# Reshaping a nanobody against tRNA 2-thiouridine synthesizing protein B

The target is tRNA 2-thiouridine synthesizing protein B from Thalassotalea, or possibly one domain of it. Its binding site spans a helix, neighbouring strands and several loops, mixing nonpolar and acidic side chains.

Target sequence: MTTLHLIRDSVLINNTITLALTNLAPDDVIVLLDDGCYNVNQDFIKEIQIKVPYTQCFAIEPHMRARSLPTTNLNLISYSDLLDLLFNHNNVITWQ

Starting nanobody: QVQLVESGGGLVQAGGSLRLSCAASGFTSRWYILYWYRQAPGKEREWVAAINSLTDFTEYADSVKGRFTISRDNAKNTVYLQMNSLKPEDTAVYYCYVIQNNVYWGQGTQVTVSA

This is the structural model for those sequences.
């Protein structure tokens, strides 16, 4: 069974977000949303991508746009896509 | 129950092409991530290509970049691996691997590239 990890805060503001790294299994899925989107420019995202492939890492497009974050070559998804992920995971962990 | 069936393997000369198919059934959602893995005799299984069904974002291992193309057909629940400019070192059993609510492996299809 795979786990969906919702990263809702920046590691720069809340260092406990880094605990997601120790709880991340190779087949798990990551979604950056809210202020978690700021992690795209931090070492945290690189450490995640050592553990899981880039294609398993998502960011919510409206939240990235609202923060004017650089999104080229990112795995951007809509709110509808997020709902599909949520409805298809029995294990969801929110990091905030 | 999710089932994955690979096809399209065979014997081909170096420089040739093959297209592999992974036909999926039993999905509970339109979301999945599909990987093609390969395993050569005496080697560990290695990832070669990936596609995300939500974004169509693709990723490739360095060893196949520019030669292999992963794609999908929305209507058929089928993912393809187009393999061009094949080399003897591409010889392996190719597996599709799917992440959805759980993980699923296909049975594999043999690709043999002769010099």
């Amino acid at each position: 069974m795979t786990t969906l990890h919702l990263i809702r805060d920046s590691v720069l503001i809340n260092n406990t977000i880094t605990l997601a790294l120790t709880n991340l299994a190779p087949d798990d899925v990551i979604v950056l949303l809210d202020d978690g989107c700021y992690n795209v420019n931090q070492d945290f995202i690189k450490e995640i991508q050592i553990k899981v492939p880039y294609t398993q890492c998502f960011a919510i497009e409206p939240h990235m746009r609202a923060r004017s974050l650089p999104t080229t070559n990112l795995n951007l998804i809509s709110y509808s896509d997020l709902l599909d992920l949520l409805f298809n995971h029995n294990n969801v962990i929110t990091w905030q | 129950q999710v089932q994955l069936v690979e096809s399209g393997g065979g014997l081909v000369q170096a420089g040739g092409s093959l297209r592999l198919s992974c036909a999926a059934s039993g999905f509970t959602s339109r979301w999945y991530i599909l990987y093609w893995y390969r395993q050569a005799p005496g080697k560990e299984r290695e990832w070669v290509a990936a596609i995300n069904s939500l974004t169509d974002f693709t990723e490739y291992a360095d060893s196949v970049k520019g030669r292999f193309t992963i794609s999908r057909d929305n209507a058929k629940n089928t993912v393809y691996l187009q393999m061009n400019s094949l080399k003897p070192e591409d010889t392996a059993v190719y597996y599709c691997y799917v992440i959805q609510n759980n993980v699923y492996w296909g049975q594999g299809t043999q690709v043999t590239v002769s010099a």

All structures and changes in binding here come from computation, not experiment. Residues are numbered sequentially along each chain, not by an antibody scheme. Every mutation is made in the nanobody, and each variant is compared with the parent sequence, the best design so far.

## p.Ser29Thr

In CDR1, Ser29 hydrogen-bonds to the target's helical Asn88 and rests against it. What does an added methyl do?

Prediction: The modelled interaction gets stronger, and Thr29 joins the parent sequence. It still touches Asn88, without the hydrogen bond here. The benefit may be indirect, since binder Asn52 and Asn101 gain hydrogen bonds to target Asn75 and Asn90.

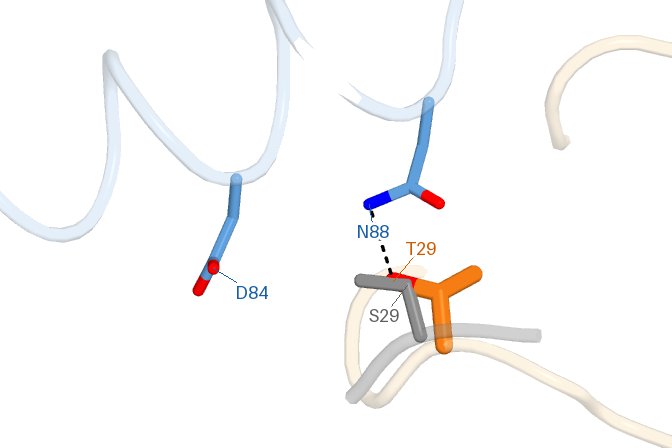
p.Ser29Thr beside target Asp84 and Asn88, with the old side chain gray, the new one orange and target residues blue. Each close-up shows one of several predicted models, with close polar atoms joined by dashes; the description keeps to bonds found in a majority of the models.

## p.Ala50Val

Ala50 in CDR2 lies against target Thr55. How does a branched side chain fare there?

Prediction: Binding is expected to be much weaker. Val50 keeps that contact, but binder Ile33 loses it, and binder Tyr35 loses packing with target Pro53 and Gln56. The bulk probably pushes this loop away.

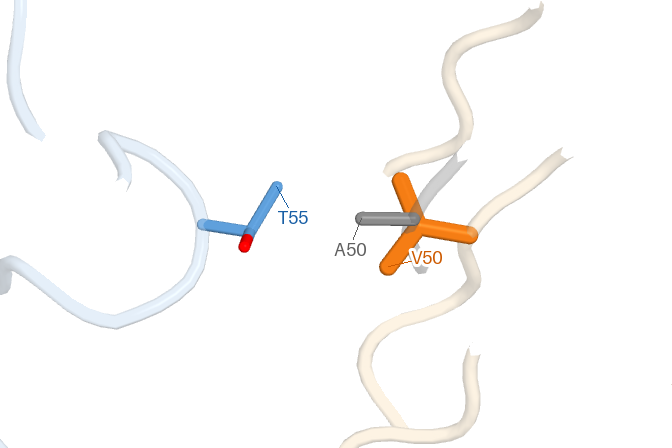
p.Ala50Val beside target Thr55.

## p.Ile99Tyr

CDR3's Ile99 touches target Asp27 and Gln56. What happens with an aromatic ring?

Prediction: The modelled interaction gets far weaker, and no reliable pose emerges. Tyrosine may be too long for the space.

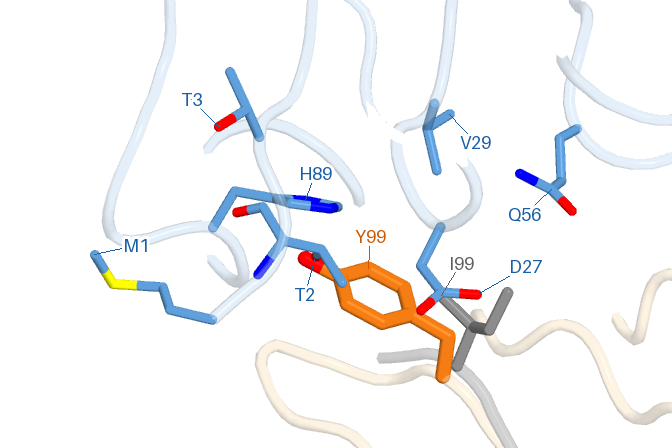
p.Ile99Tyr overlaid on the parent's pose, near target Asp27, Val29 and Gln56.

## p.Trp31Tyr/p.Asn101Leu

Trp31 in CDR1 covers target Val29, Leu85, Asn88 and His89. Asn101 in CDR3 hydrogen-bonds to target Thr2 and Asn90. What follows from replacing both?

Prediction: This variant is expected to be a much weaker binder, with an uncertain pose. A hydroxyl in a largely nonpolar patch or the loss of a polar amide could be responsible.

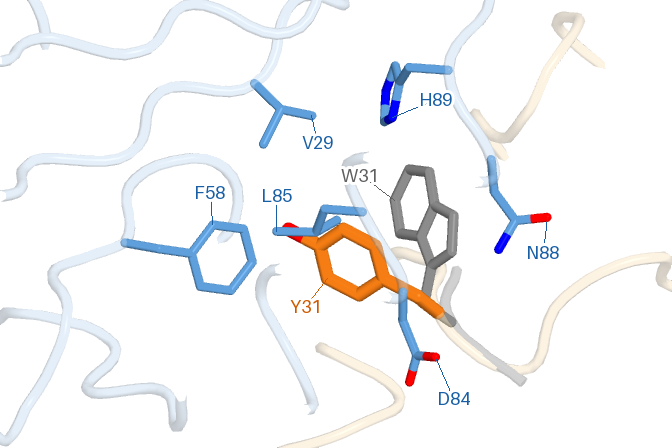
p.Trp31Tyr overlaid on the parent's pose, near target Val29, Leu85 and His89.

## p.Leu54Phe/p.Gln100Tyr

Leu54 in CDR2 nestles among target Phe58, Ile77, Asp81 and Leu85, while the backbone of CDR3's Gln100 hydrogen-bonds to target Thr2. How do two rings compare?

Prediction: The variant is predicted to bind far more weakly. Phe54 trades Phe58 and Ile77 for Asp84, with which binder Arg30 loses its salt bridge. Tyr100 loses the Thr2 bond and meets target Asn88. Either mutation could be the cause.

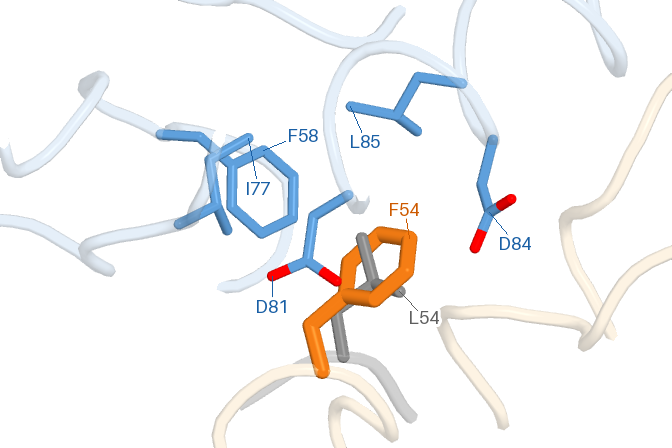
p.Leu54Phe among target Phe58, Ile77, Asp81, Asp84 and Leu85.

## p.Thr29Ile

Thr29 leans on target Asn88. What if an ethyl group replaces its hydroxyl?

Prediction: Modelled binding weakens sharply, and the nanobody cannot be placed with confidence. Asn88's amide probably prefers a small, polar neighbour such as serine or threonine.

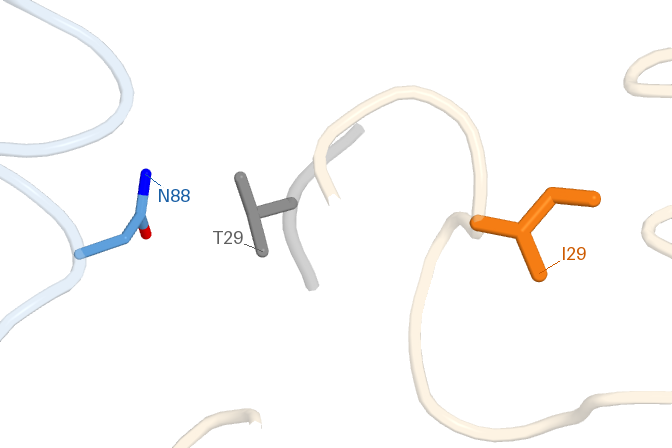
p.Thr29Ile overlaid on the parent's pose, beside target Asn88.

## p.Leu54Ile/p.Asn101Glu

Leu54 fills the patch around target Phe58 and Ile77, and Asn101 bonds to target Thr2 and Asn90. What do an isomer and an acid bring?

Prediction: A much weaker binder is expected. Ile54 no longer reaches Ile77, and Glu101 keeps the backbone bonds to Thr2 but loses Asn90. Both losses may matter.

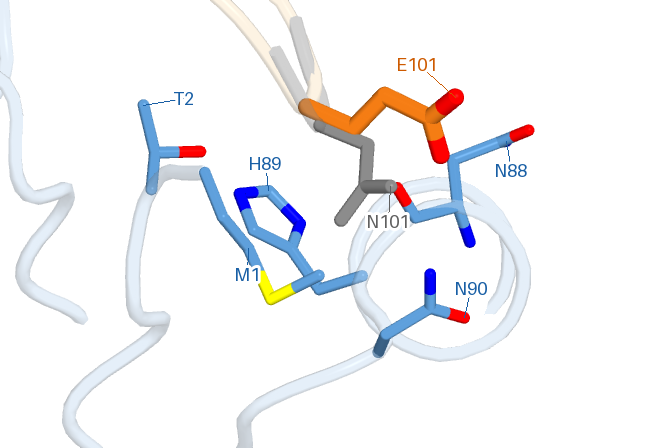
p.Asn101Glu near target Thr2, His89 and Asn90.

## p.Asn102Lys

Asn102 in CDR3 only grazes target Met1. How does a long, positive side chain behave here?

Prediction: The modelled interaction gets much weaker, leaving no dependable pose. So faint an original contact does not explain this.

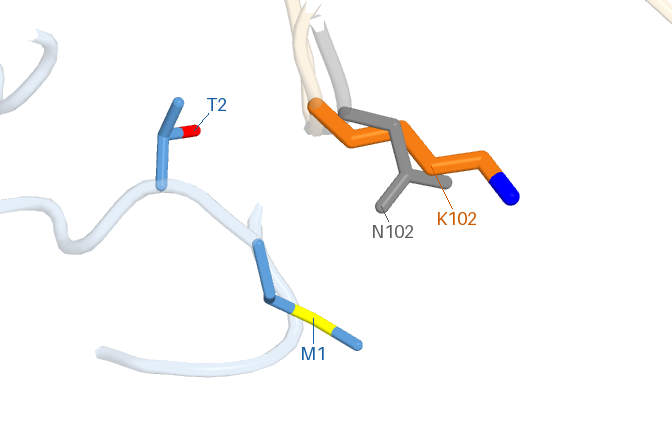
p.Asn102Lys near target Met1 and Thr2.

## p.Leu54Val

Leu54 contacts target Phe58, Ile77, Asp81 and Leu85. What does shortening it, with no other mutation, do?

Prediction: The nanobody is predicted to bind much more weakly, and its placement is unreliable. Valine probably lacks the reach to fill this mostly hydrophobic patch.

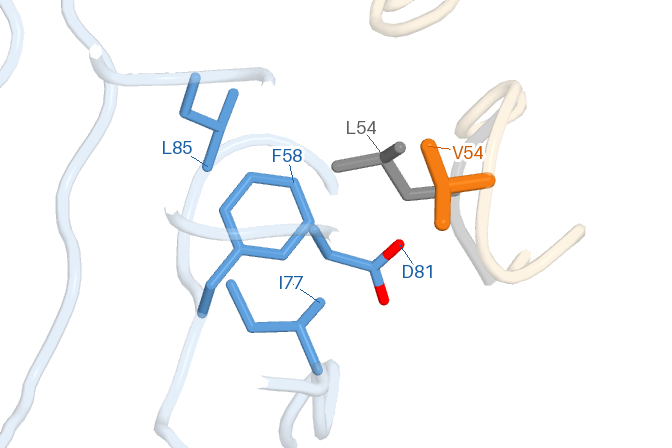
p.Leu54Val overlaid on the parent's pose, among target Phe58, Ile77, Asp81 and Leu85.

## p.Leu54Gly/p.Glu59Gly

Leu54 sits in that same patch, while CDR2's Glu59 touches target Pro53 and hydrogen-bonds to the backbone of target Tyr54 and Thr55. What happens without either side chain?

Prediction: Expected binding falls steeply, with no settled pose. Two glycines likely remove packing and loosen CDR2, though their shares cannot be separated.

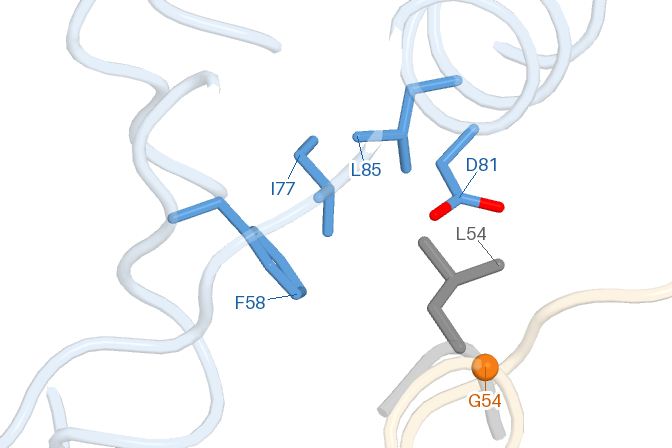
p.Leu54Gly overlaid on the parent's pose, among target Phe58, Ile77, Asp81 and Leu85.

## p.Phe57Gln

Phe57 in CDR2 lies across target Tyr54, Thr55 and Asn75. How does a flexible amide compare?

Prediction: The variant is expected to be a weaker binder. Gln57 hydrogen-bonds to Tyr54 but leaves Thr55 and Asn75, and binder Asn52 also loses its bond to Asn75. Letting go of Asn75 may be the cost.

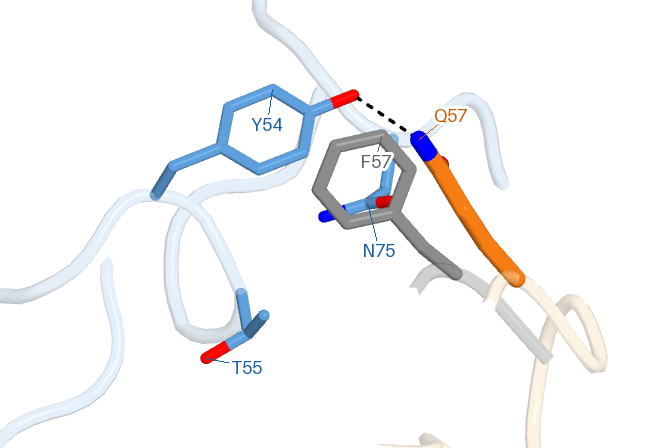
p.Phe57Gln beside target Tyr54, Thr55 and Asn75.

## p.Trp31Phe

Trp31 rests on target Val29, Leu85, Asn88 and His89. What does a smaller, wholly nonpolar ring do?

Prediction: This variant is predicted to bind more tightly and becomes the parent sequence. Phe31 keeps those partners and adds target Phe58, suggesting that it fits the hydrophobic patch more snugly.

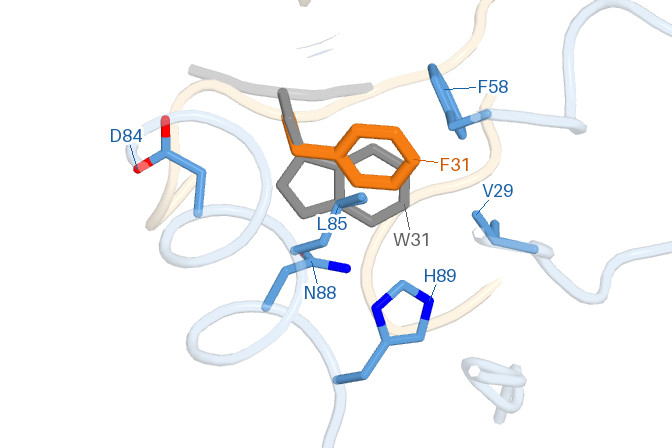
p.Trp31Phe among target Val29, Phe58, Leu85, Asn88 and His89.

## p.Tyr97His

CDR3's Tyr97 hydrogen-bonds to target Asp27. What changes with histidine, another potential donor?

Prediction: The modelled interaction gets weaker. His97 scarcely meets Asp27, probably because it is too short to put a donor where the tyrosine hydroxyl sits.

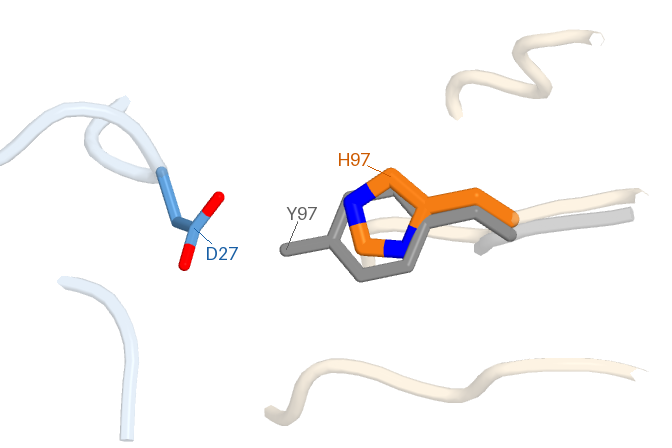
p.Tyr97His near target Asp27.

## p.Ile99Arg

Ile99 lies against target Asp27 and Gln56. What comes of a positive charge beside that aspartate?

Prediction: Much weaker binding is expected. Arg99 hydrogen-bonds to target Thr2, His89 and the Asp27 backbone, but forms no salt bridge. Binder Thr29, Phe31 and Gln100 each lose a contact, so arginine, like tyrosine, seems too large.

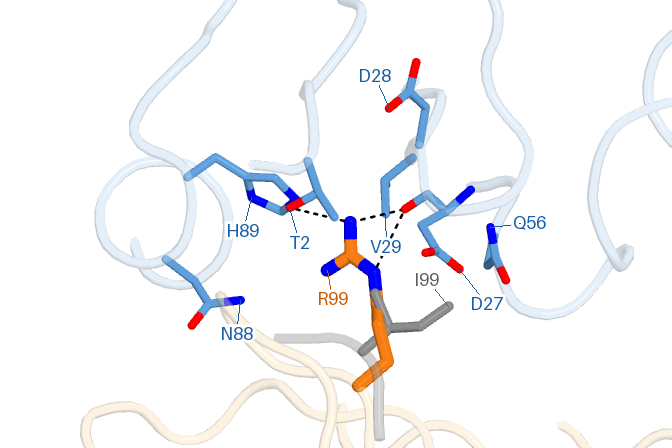
p.Ile99Arg among target Thr2, Asp27, Gln56 and His89.

## p.Ile33His

Ile33 in CDR1 sits against target Thr55 and Gln56. How does a polar ring fare?

Prediction: The variant is predicted to bind far more weakly, with its pose in doubt. A wide imidazole may fit poorly where an aliphatic side chain lies close to the loop.

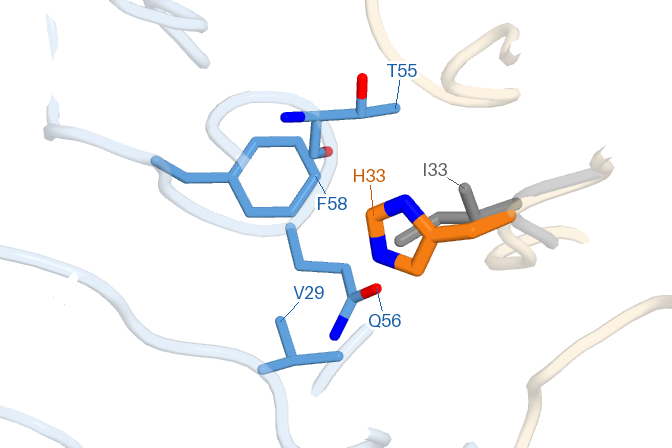
p.Ile33His overlaid on the parent's pose, near target Thr55 and Gln56.

## p.Phe31Ile/p.Leu54Ile

Phe31 and Leu54 both contact target Phe58 and Leu85. What happens when each becomes isoleucine?

Prediction: The modelled interaction gets far weaker, and no trustworthy pose is found. Both remain hydrophobic, so shape probably matters, though neither mutation is tested alone.

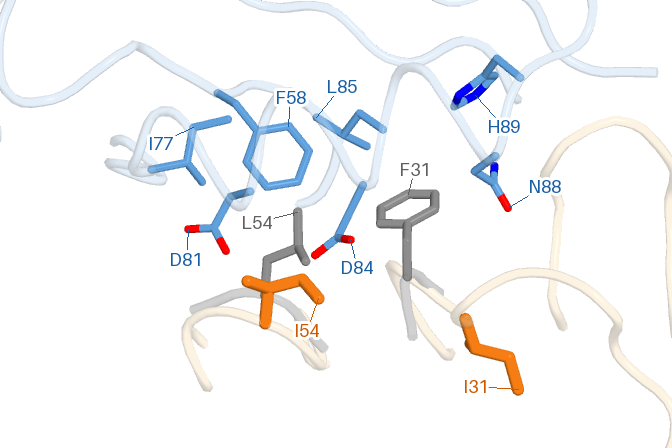
p.Phe31Ile/p.Leu54Ile overlaid on the parent's pose, near target Phe58, Ile77, Leu85 and His89.

## p.Ile33Val/p.Phe57Tyr

Ile33 touches target Thr55 and Gln56, and Phe57 touches target Tyr54, Thr55 and Asn75. What does trimming one and adding a hydroxyl to the other do?

Prediction: A stronger binder is expected, and both mutations enter the parent sequence. Each keeps its partners, while the binder's own Thr55 gains contact with target Phe58. CDR2 may settle closer, but neither mutation can be credited alone.

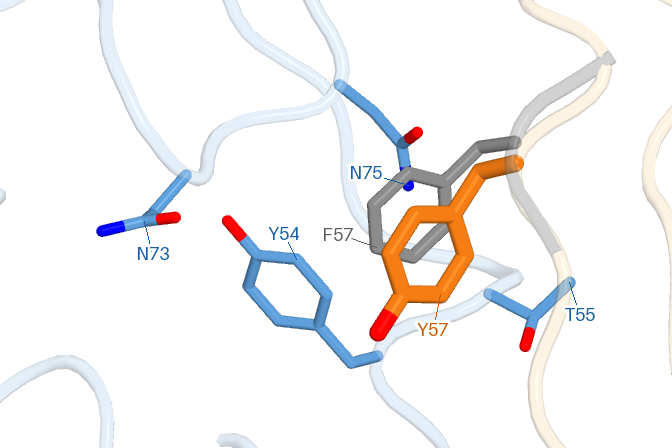
p.Phe57Tyr beside target Tyr54, Thr55, Asn73 and Asn75.

## p.Tyr57Ser

Tyr57 spans target Tyr54, Thr55 and Asn75. What if the ring goes and a hydroxyl stays?

Prediction: The modelled interaction is about unchanged, and the parent sequence keeps Tyr57. Ser57 gives up the packing but hydrogen-bonds to Asn75, and binder Tyr35 gains a bond to target Thr55. These bonds may compensate for the ring.

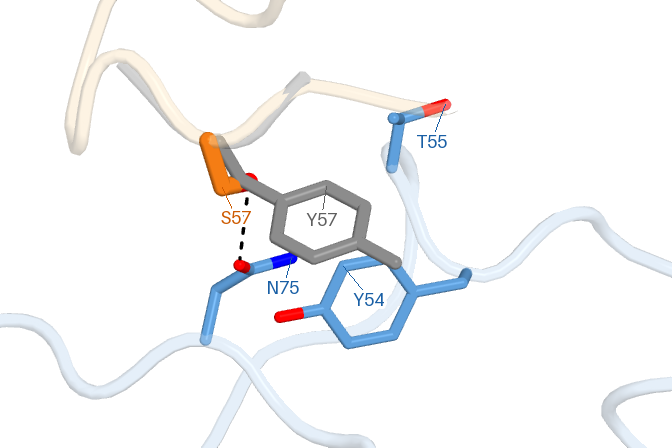
p.Tyr57Ser beside target Tyr54, Thr55 and Asn75.

## The resulting design

The best design carries p.Ser29Thr/p.Trp31Phe/p.Ile33Val/p.Phe57Tyr. It is predicted to bind much more tightly than the starting nanobody, with a confidently modelled interface.

Final sequence: QVQLVESGGGLVQAGGSLRLSCAASGFTTRFYVLYWYRQAPGKEREWVAAINSLTDYTEYADSVKGRFTISRDNAKNTVYLQMNSLKPEDTAVYYCYVIQNNVYWGQGTQVTVSA

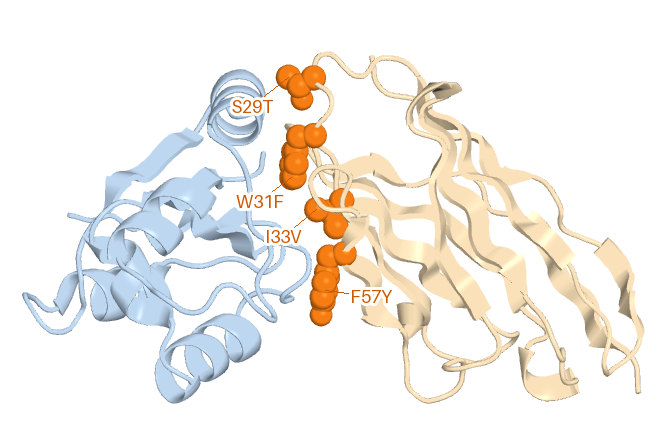
The whole final complex, with the target pale blue, the binder pale orange and side chains that differ from the start as orange spheres.

## What this target wants from a binder

The predictions favor close hydrophobic fit around target Phe58 and Leu85, supplied by binder Phe31 and Leu54. Every variant that replaces Leu54 is expected to bind much more weakly, though only valine is tried alone.

Against target Thr55 and Gln56, they favor compact aliphatic side chains: alanine at binder position 50, valine or isoleucine at 33, and isoleucine at 99. Position 57 accepts a ring or a serine, both of which stay in touch with target Asn75.

Polar contacts surround this core. The models favor binder Thr29 beside target Asn88 and binder Tyr97 reaching target Asp27. They also retain binder Arg30's salt bridges to target Asp81 and Asp84, and CDR3's backbone bonds to target Thr2.

The predictions argue against extra bulk at binder positions 33, 50 and 99, isoleucine at 29, glutamine at 57 and lysine at 102. Here, a new hydrogen bond is not expected to help when it disturbs the neighbouring contacts.